Editing a nanobody against a gammaproteobacterial DNA-binding protein

The target is a DNA-binding protein from Gammaproteobacteria, possibly a single domain of it: MMKKQRSNLKRDIRLKSMTPEELASHLNVSERTLAKWRSIGHPNIPYMKVGRCVRYNISDLEDYLAKHTINNVEV

The starting binder is a nanobody, numbered sequentially along its chain: DVQLVESGGGLVQAGGSLRLSCAASGFYAIFDISYWGRQAPGKGREWVSGITQSGSYIAYASSVKGRFTISRDNAKNTLYLQMNNLKPEDTALYYCVKKRLLPPGQRIPGEPDAYWGQGTQVTVSS

The predicted pose of the binder on its target:
């Protein structure tokens, strides 16, 4: 049970996150720009490290982007 | 070309219900906010409710909370607004809006900040 739960968690992270390359494509920015943002901490886009790899959790990213947008949308 | 087409409006008596739909075509984003606005005759526009692509963030204006429910069907690229216990003050032109969620200060060249539907009329009689 515990081993299966941990394996499912790793699979969930992979399925529910994206690489810097994937995110750069969706946001129309370069991977270099994403790396700069991670280094400077502004904008403070949430990310995680899985081993040596950077991953962006889709739900965390959506929440971050929504919070910076939803209260300022034009009506 | 992006098109948003609202439907489901009409005339209903107070206390009644309506379900609005907004069918989108040509708009595809992993990170978006879709929302309903409304404008009553002779009044300013009011934000009603919004939902993110995955549904992880949902918000309502205080005037409709508990009576309206926003939802979406991403397979059909369609946004919904279930309106229950309608009141005469809910009478308005209801329109949907779709906007890409981007980091602060970022834009996609050649695209507008948001895409707008033409709206569907909801009239609630006493």
């Amino acid at each position: 049970m515990m081993k299966k739960q941990r394996s499912n968690l790793k699979r969930d992270i992979r399925l529910k996150s994206m690489t810097p390359e994937e995110l750069a494509s969706h946001l129309n920015v370069s991977e270099r720009t994403l790396a700069k943002w991670r280094s400077i901490g502004h904008p403070n886009i949430p990310y995680m490290k899985v081993g040596r790899c950077v991953r962006y959790n889709i739900s965390d990213l959506e929440d971050y982007l929504a919070k910076h947008t939803i209260n300022n949308v034009e009506v | 070309d992006v098109q948003l087409v609202e439907s489901g409006g009409g005339l209903v008596q107070a206390g009644g219900s309506l379900r609005l739909s907004c069918a989108a075509s040509g708009f595809y984003a992993i990170f978006d906010i879709s929302y309903w606005g409304r404008q009553a005759p002779g009044k300013g526009r009011e934000w009603v409710s919004g939902i993110t692509q995955s549904g992880s963030y949902i918000a309502y204006a205080s005037s409709v909370k508990g009576r309206f429910t926003i939802s979406r069907d991403n397979a059909k690229n369609t946004l919904y607004l279930q309106m229950n216990n309608l009141k005469p003050e809910d009478t308005a032109l209801y329109y949907c809006v779709k906007k890409r969620l981007l980091p602060p200060g970022q834009r996609i060249p050649g695209e507008p900040d948001a895409y707008w539907g033409q709206g569907t009329q909801v009239t609630v009689s006493s």

All structures and binding effects described here are predicted by computation, and none has been measured.

The first step is Tyr57Phe, in the binder's CDR2, and predicted binding is essentially unchanged. The tyrosine lies against Ala66 and Ile70 of a target helix. Phenylalanine keeps both contacts and also reaches Lys67, so the hydroxyl appears dispensable. The starting design remains the parent, the best design so far, on which each new edit is made.

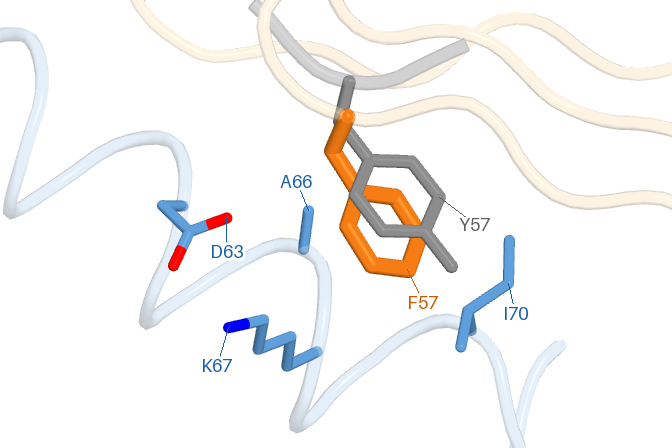
Tyr57Phe beside target Asp63, Ala66, Lys67 and Ile70, with the old side chain gray, the new one orange and target residues blue. Throughout, dashed lines are the polar contacts of just the one model drawn; the text goes by what most predictions agree on, which may be fewer bonds.

Pairing Tyr57Asn with Arg107Gln in CDR3 leaves the modelled interaction about as strong as before. Asn57 trades the ring's nonpolar contacts for a hydrogen bond to target Asp63, while Gln107 loses the arginine's faint contact with target Asn28. The polar bond may compensate for the missing ring, but neither edit is kept.

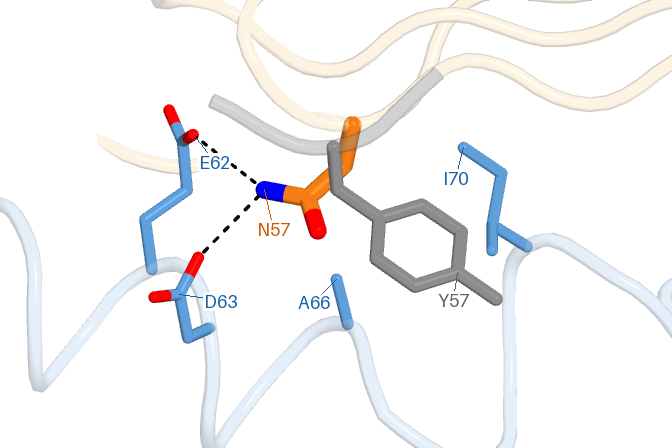
Tyr57Asn with target Glu62, Asp63, Ala66 and Ile70.

With Tyr35Phe in CDR1 and Pro109Ser in CDR3, predicted affinity falls. Tyr35 rests on Val73 in the target's tail and hydrogen-bonds to the backbone of Glu74. Phenylalanine touches Val73 and Val75 but cannot make that bond, and the binder's Arg45 also loses its bond to the Val75 backbone. Position 109 only grazes target Asn28 either way, so the hydroxyl is the likelier cause.

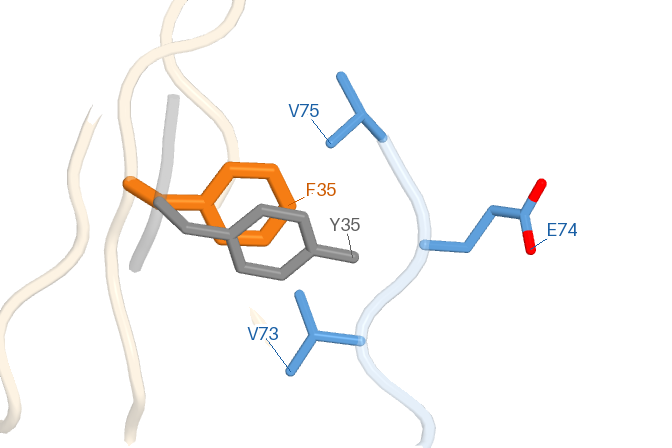
Tyr35Phe with target Val73, Glu74 and Val75.

The next step combines Ile30Gln in CDR1 with Tyr57Leu, and the modelled interface deteriorates sharply. In the parent, Ile30 lies against target His26 and Tyr57 against Ala66 and Ile70. The variant cannot be placed reliably on the target, so its contacts offer no explanation and neither edit can be singled out.

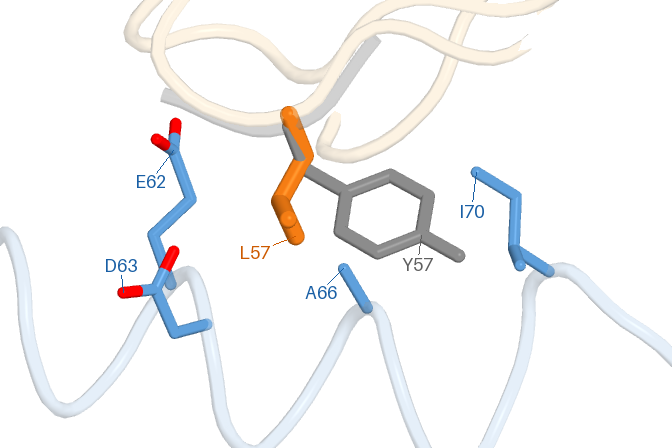
Tyr57Leu, laid onto the parent's pose, with target Glu62, Asp63, Ala66 and Ile70.

Tyr35Gln, made alone, reduces predicted binding. Glutamine can form hydrogen bonds, yet here it loses both the bond to target Glu74 and the contact with Val73, merely brushing Val75. The binder's Trp116 also parts from Glu74. Polarity seems insufficient without the reach and rigidity of the ring.

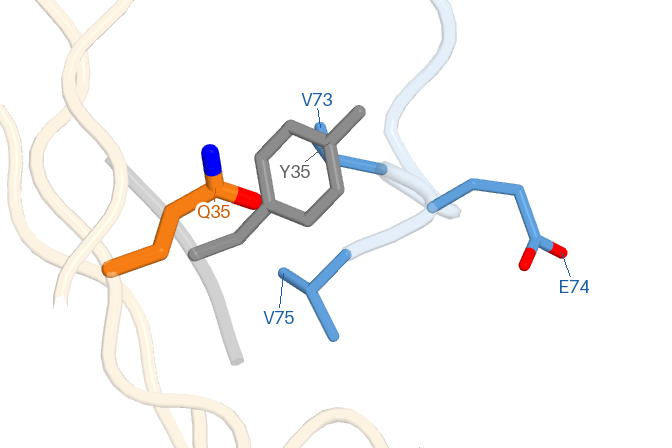
Tyr35Gln with target Val73, Glu74 and Val75.

When Tyr35Trp is joined by Gly55Asp in CDR2, the modelled interaction gets weaker. Tryptophan preserves the contact with target Val73 but not the backbone bond to Glu74. Asp55, like the glycine, only skims target Glu62, though it brings a negative charge near an acidic residue. Either edit could contribute.

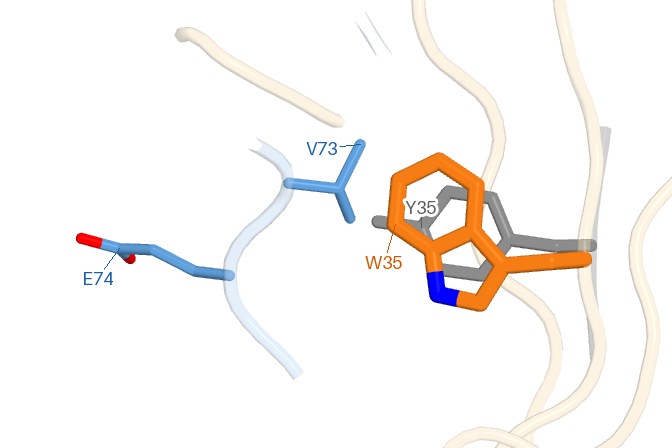
Tyr35Trp with target Val73 and Glu74.

Phe31Tyr in CDR1, together with Tyr57Phe, is far inferior by the score, and no dependable binding geometry emerges. In the parent, Phe31 occupies a largely nonpolar pocket formed by target Met18, Ile58, Leu61, Glu62 and Leu65. Since Tyr57Phe alone was neutral, the evidence points to position 31. A hydroxyl there probably crowds the pocket or is buried without a partner.

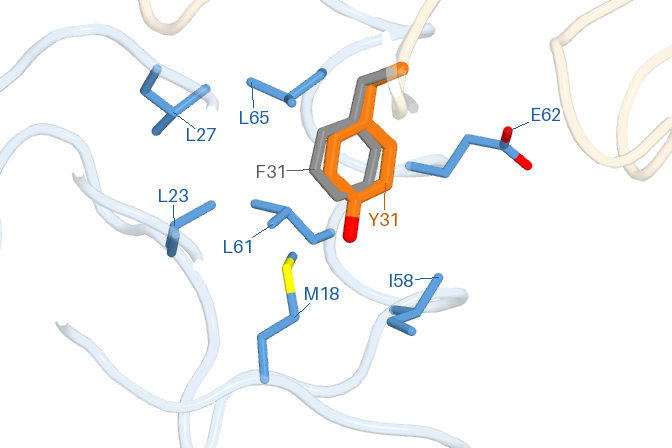
Phe31Tyr among target Met18, Leu23, Leu27, Ile58, Leu61, Glu62 and Leu65.

On combining Tyr57Met with Lys99Leu in CDR3, predicted affinity falls steeply. The edits replace the ring over target Ala66 and Ile70 and the long, charged side chain against Thr69. The variant's placement is too uncertain to show why. It is the second large loss involving an aliphatic residue at 57, but both came with another edit.

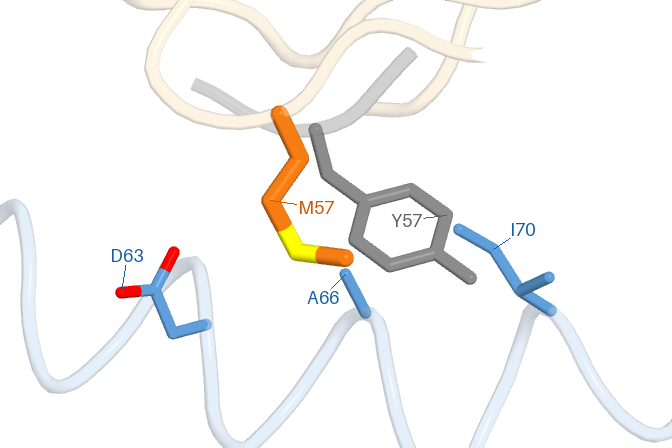
Tyr57Met with target Asp63, Ala66 and Ile70.

Gln53Arg in CDR2 and Pro103Asn in CDR3 together weaken the modelled interaction. Pro103 nestles among target Leu27, Trp37, Ile45 and Leu65, whereas asparagine only skirts Trp37 and Leu65, and the neighbouring Leu102 slips off Leu27. A polar, more flexible residue seems poorly suited to this hydrophobic patch. Position 53 also loses its backbone hydrogen bond to target Glu62, so the cost may be shared.

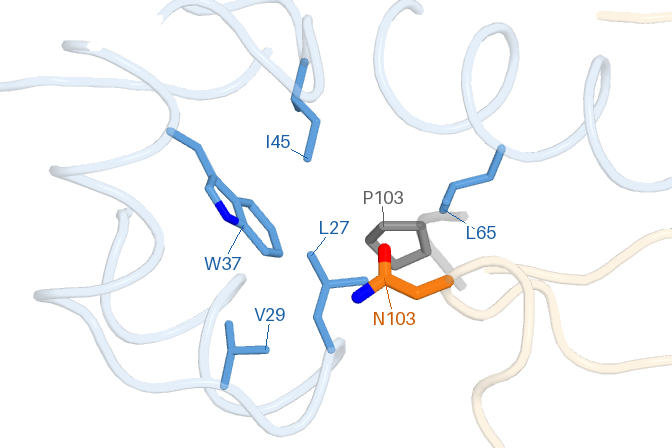
Pro103Asn with target Leu27, Val29, Trp37, Ile45 and Leu65.

With the CDR3 edits Leu101Gly and Ile108Thr, predicted binding is reduced. Leu101 covers Leu65, Ala66 and Thr69 on the target helix, and glycine has no side chain to do so. The binder's Ile33 picks up Ala66 and Thr69, but the hydrogen bonds from Thr52 to target Glu62 and from Arg45 to Val75 disappear. Ile108 had only a marginal contact with target Asn28, making the missing leucine the more plausible cause.

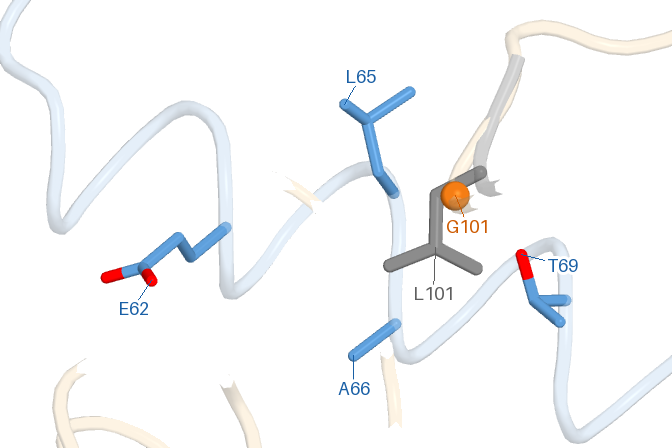
Leu101Gly with target Glu62, Leu65, Ala66 and Thr69.

Tyr35Val is inferior to the parent by the score. Valine still touches target Val73 but cannot bond to the Glu74 backbone. Every replacement tried at 35 loses this bond and fares worse, which suggests that it matters. Each also brings the binder's Trp47 against target Val75, evidently without making up the loss.

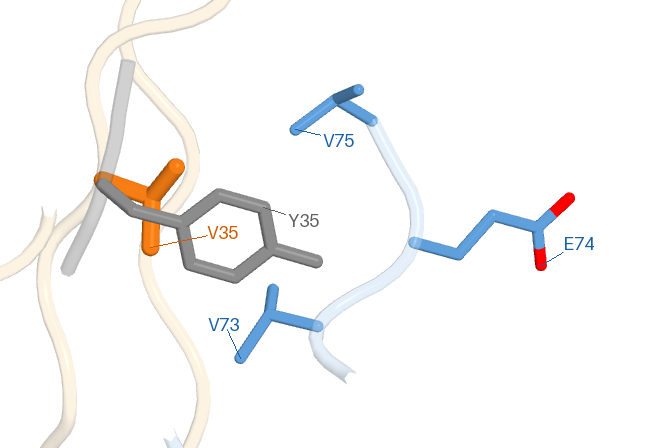
Tyr35Val with target Val73, Glu74 and Val75.

After Asp32Ser in CDR1, the modelled interface improves. The aspartate makes no lasting target contact, and serine only just reaches Glu62. The gains appear next door, where the binder's Ile30 adds target Ile58, and Phe31 adds Leu23 and His26. Removing a negative charge near Glu62 may let the loop settle more closely into the pocket. This variant becomes the parent.

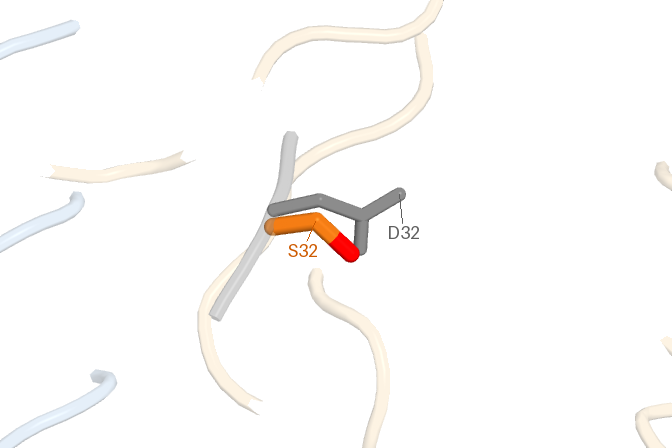
Asp32Ser, with no target residue near enough to be drawn.

The step that introduces Thr52His and Ser56His in CDR2 makes the modelled interaction much weaker. In the parent, both small hydroxyl side chains hydrogen-bond to target Glu62, and Ser56 also bonds to Asp63. Two imidazole rings may not fit this close network, although the variant has no trustworthy pose in which to check.

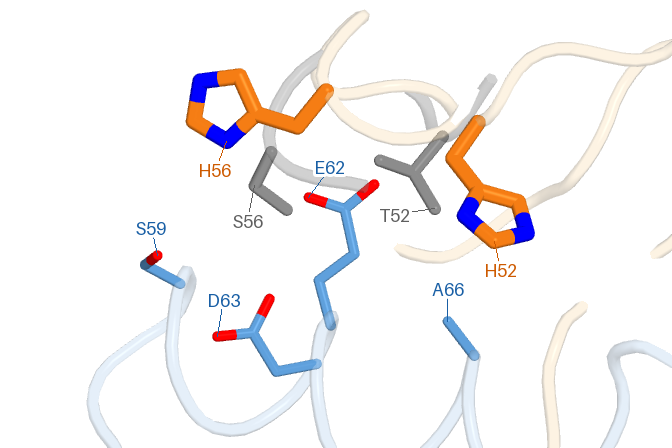
Thr52His and Ser56His with target Ser59, Glu62, Asp63 and Ala66.

Ala114Asp in CDR3 lowers predicted affinity. Neither residue holds a contact with the target, so the effect seems indirect. The binder's framework loosens its grip on the tail, as Arg45 loses its bond to target Val75 and Tyr95 loses contact with the same residue. An added carboxylate may displace this acidic tail, which would also explain why the binder's Asp113 no longer sits close to Glu74.

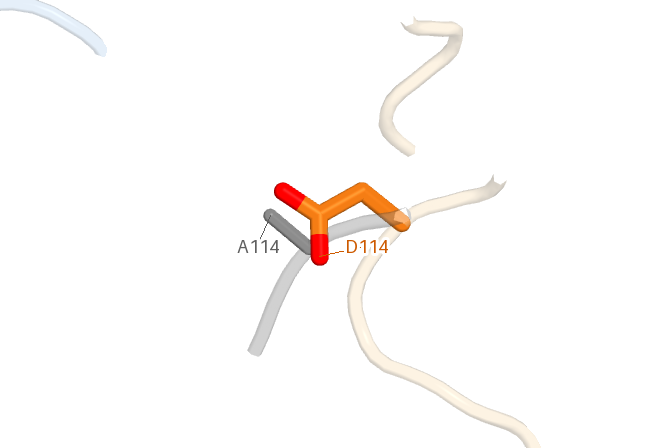
Ala114Asp, with no target residue within drawing distance.

With Leu102Met and Asp113Pro, both in CDR3, predicted binding stays about level. Methionine takes over the leucine's contact with target Leu27. Proline removes the like-charge pairing with target Glu74 but makes no contact of its own. That apparent relief brings no net gain, and the parent stands.

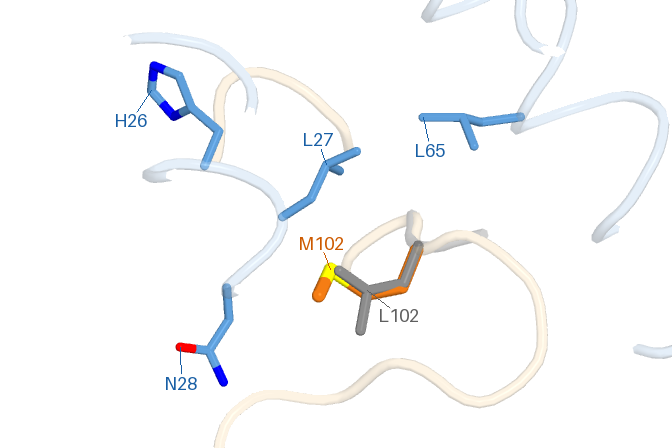
Leu102Met with target His26, Leu27, Asn28 and Leu65.

Ser54Leu and Ser56Tyr are made together in CDR2, and predicted affinity rises. The serines' side-chain hydrogen bonds to target Glu62 and Asp63 give way to packing, with Leu54 against Glu62 and Tyr56 against Ser59 and Glu62. Position 54 keeps its backbone bond to Glu62, and Gly55 and Tyr56 add their own. The loop thus seems to hold the glutamate with its main chain while larger side chains shield it, outweighing Phe31's lost contacts with target Ile58 and Glu62. The two edits cannot be credited separately, and both pass into the new parent.

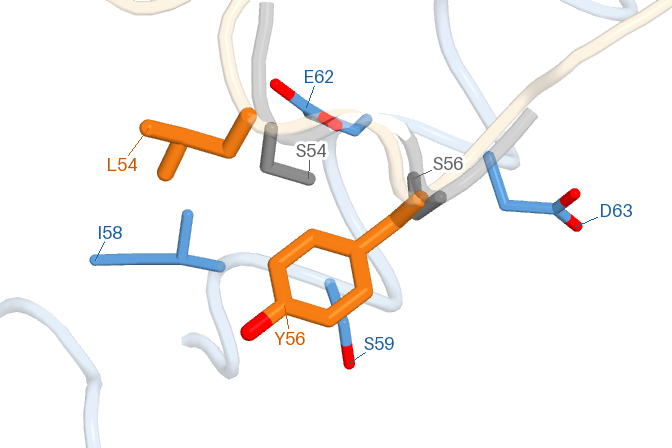
Ser54Leu and Ser56Tyr with target Ile58, Ser59, Glu62 and Asp63.

With Phe31Leu and Leu102Val, the modelled interface deteriorates. Leu31 keeps target Met18, His26 and Leu61 but no longer reaches Leu23 or Leu65, while Val102 still meets Leu27. CDR3 gains contacts with target Pro43 and His68, but the binder's Ile30 loses Ile58 and Gln106 loses Val29. An underfilled pocket is the likelier explanation, though the edits were not separated.

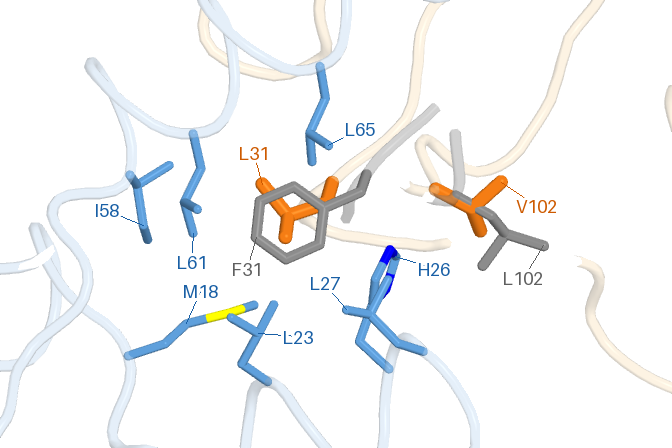
Phe31Leu and Leu102Val with target Met18, Leu23, His26, Leu27, Ile58, Leu61 and Leu65.

The best design overall carries Asp32Ser, Ser54Leu and Ser56Tyr. Its interface is confidently modelled, and its predicted binding is far stronger than that of the start: DVQLVESGGGLVQAGGSLRLSCAASGFYAIFSISYWGRQAPGKGREWVSGITQLGYYIAYASSVKGRFTISRDNAKNTLYLQMNNLKPEDTALYYCVKKRLLPPGQRIPGEPDAYWGQGTQVTVSS

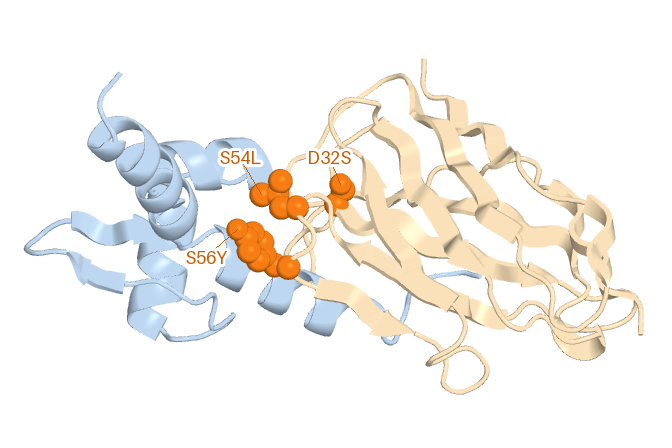
The final complex, with the target pale blue, the binder pale orange and the side chains that differ from the start as orange spheres.

Against this target, the predictions favor phenylalanine at binder position 31, filling the pocket around target Met18, Leu23, Leu61 and Leu65. They favor nonpolar residues in CDR3, with Leu101 on the target helix and Pro103 against Leu27, Trp37 and Ile45. The target's tail appears to need the ring and hydroxyl of binder Tyr35, supported by framework contacts with Val75. Target Glu62 is best served by binder Thr52 and the CDR2 backbone, with Leu54 and Tyr56 packed around it and a neutral serine at 32. Binder position 57 tolerates phenylalanine, and positions 57 and 102 accept asparagine and methionine respectively in the combinations tried.

The predictions argue against aspartate at binder positions 32 and 114, and against losing the Tyr35 hydrogen bond. With less certainty, because the edits came in pairs, they also disfavor a hydroxyl or a smaller side chain at 31, glycine at 101, asparagine at 103, paired histidines at 52 and 56, and aliphatic residues at 57.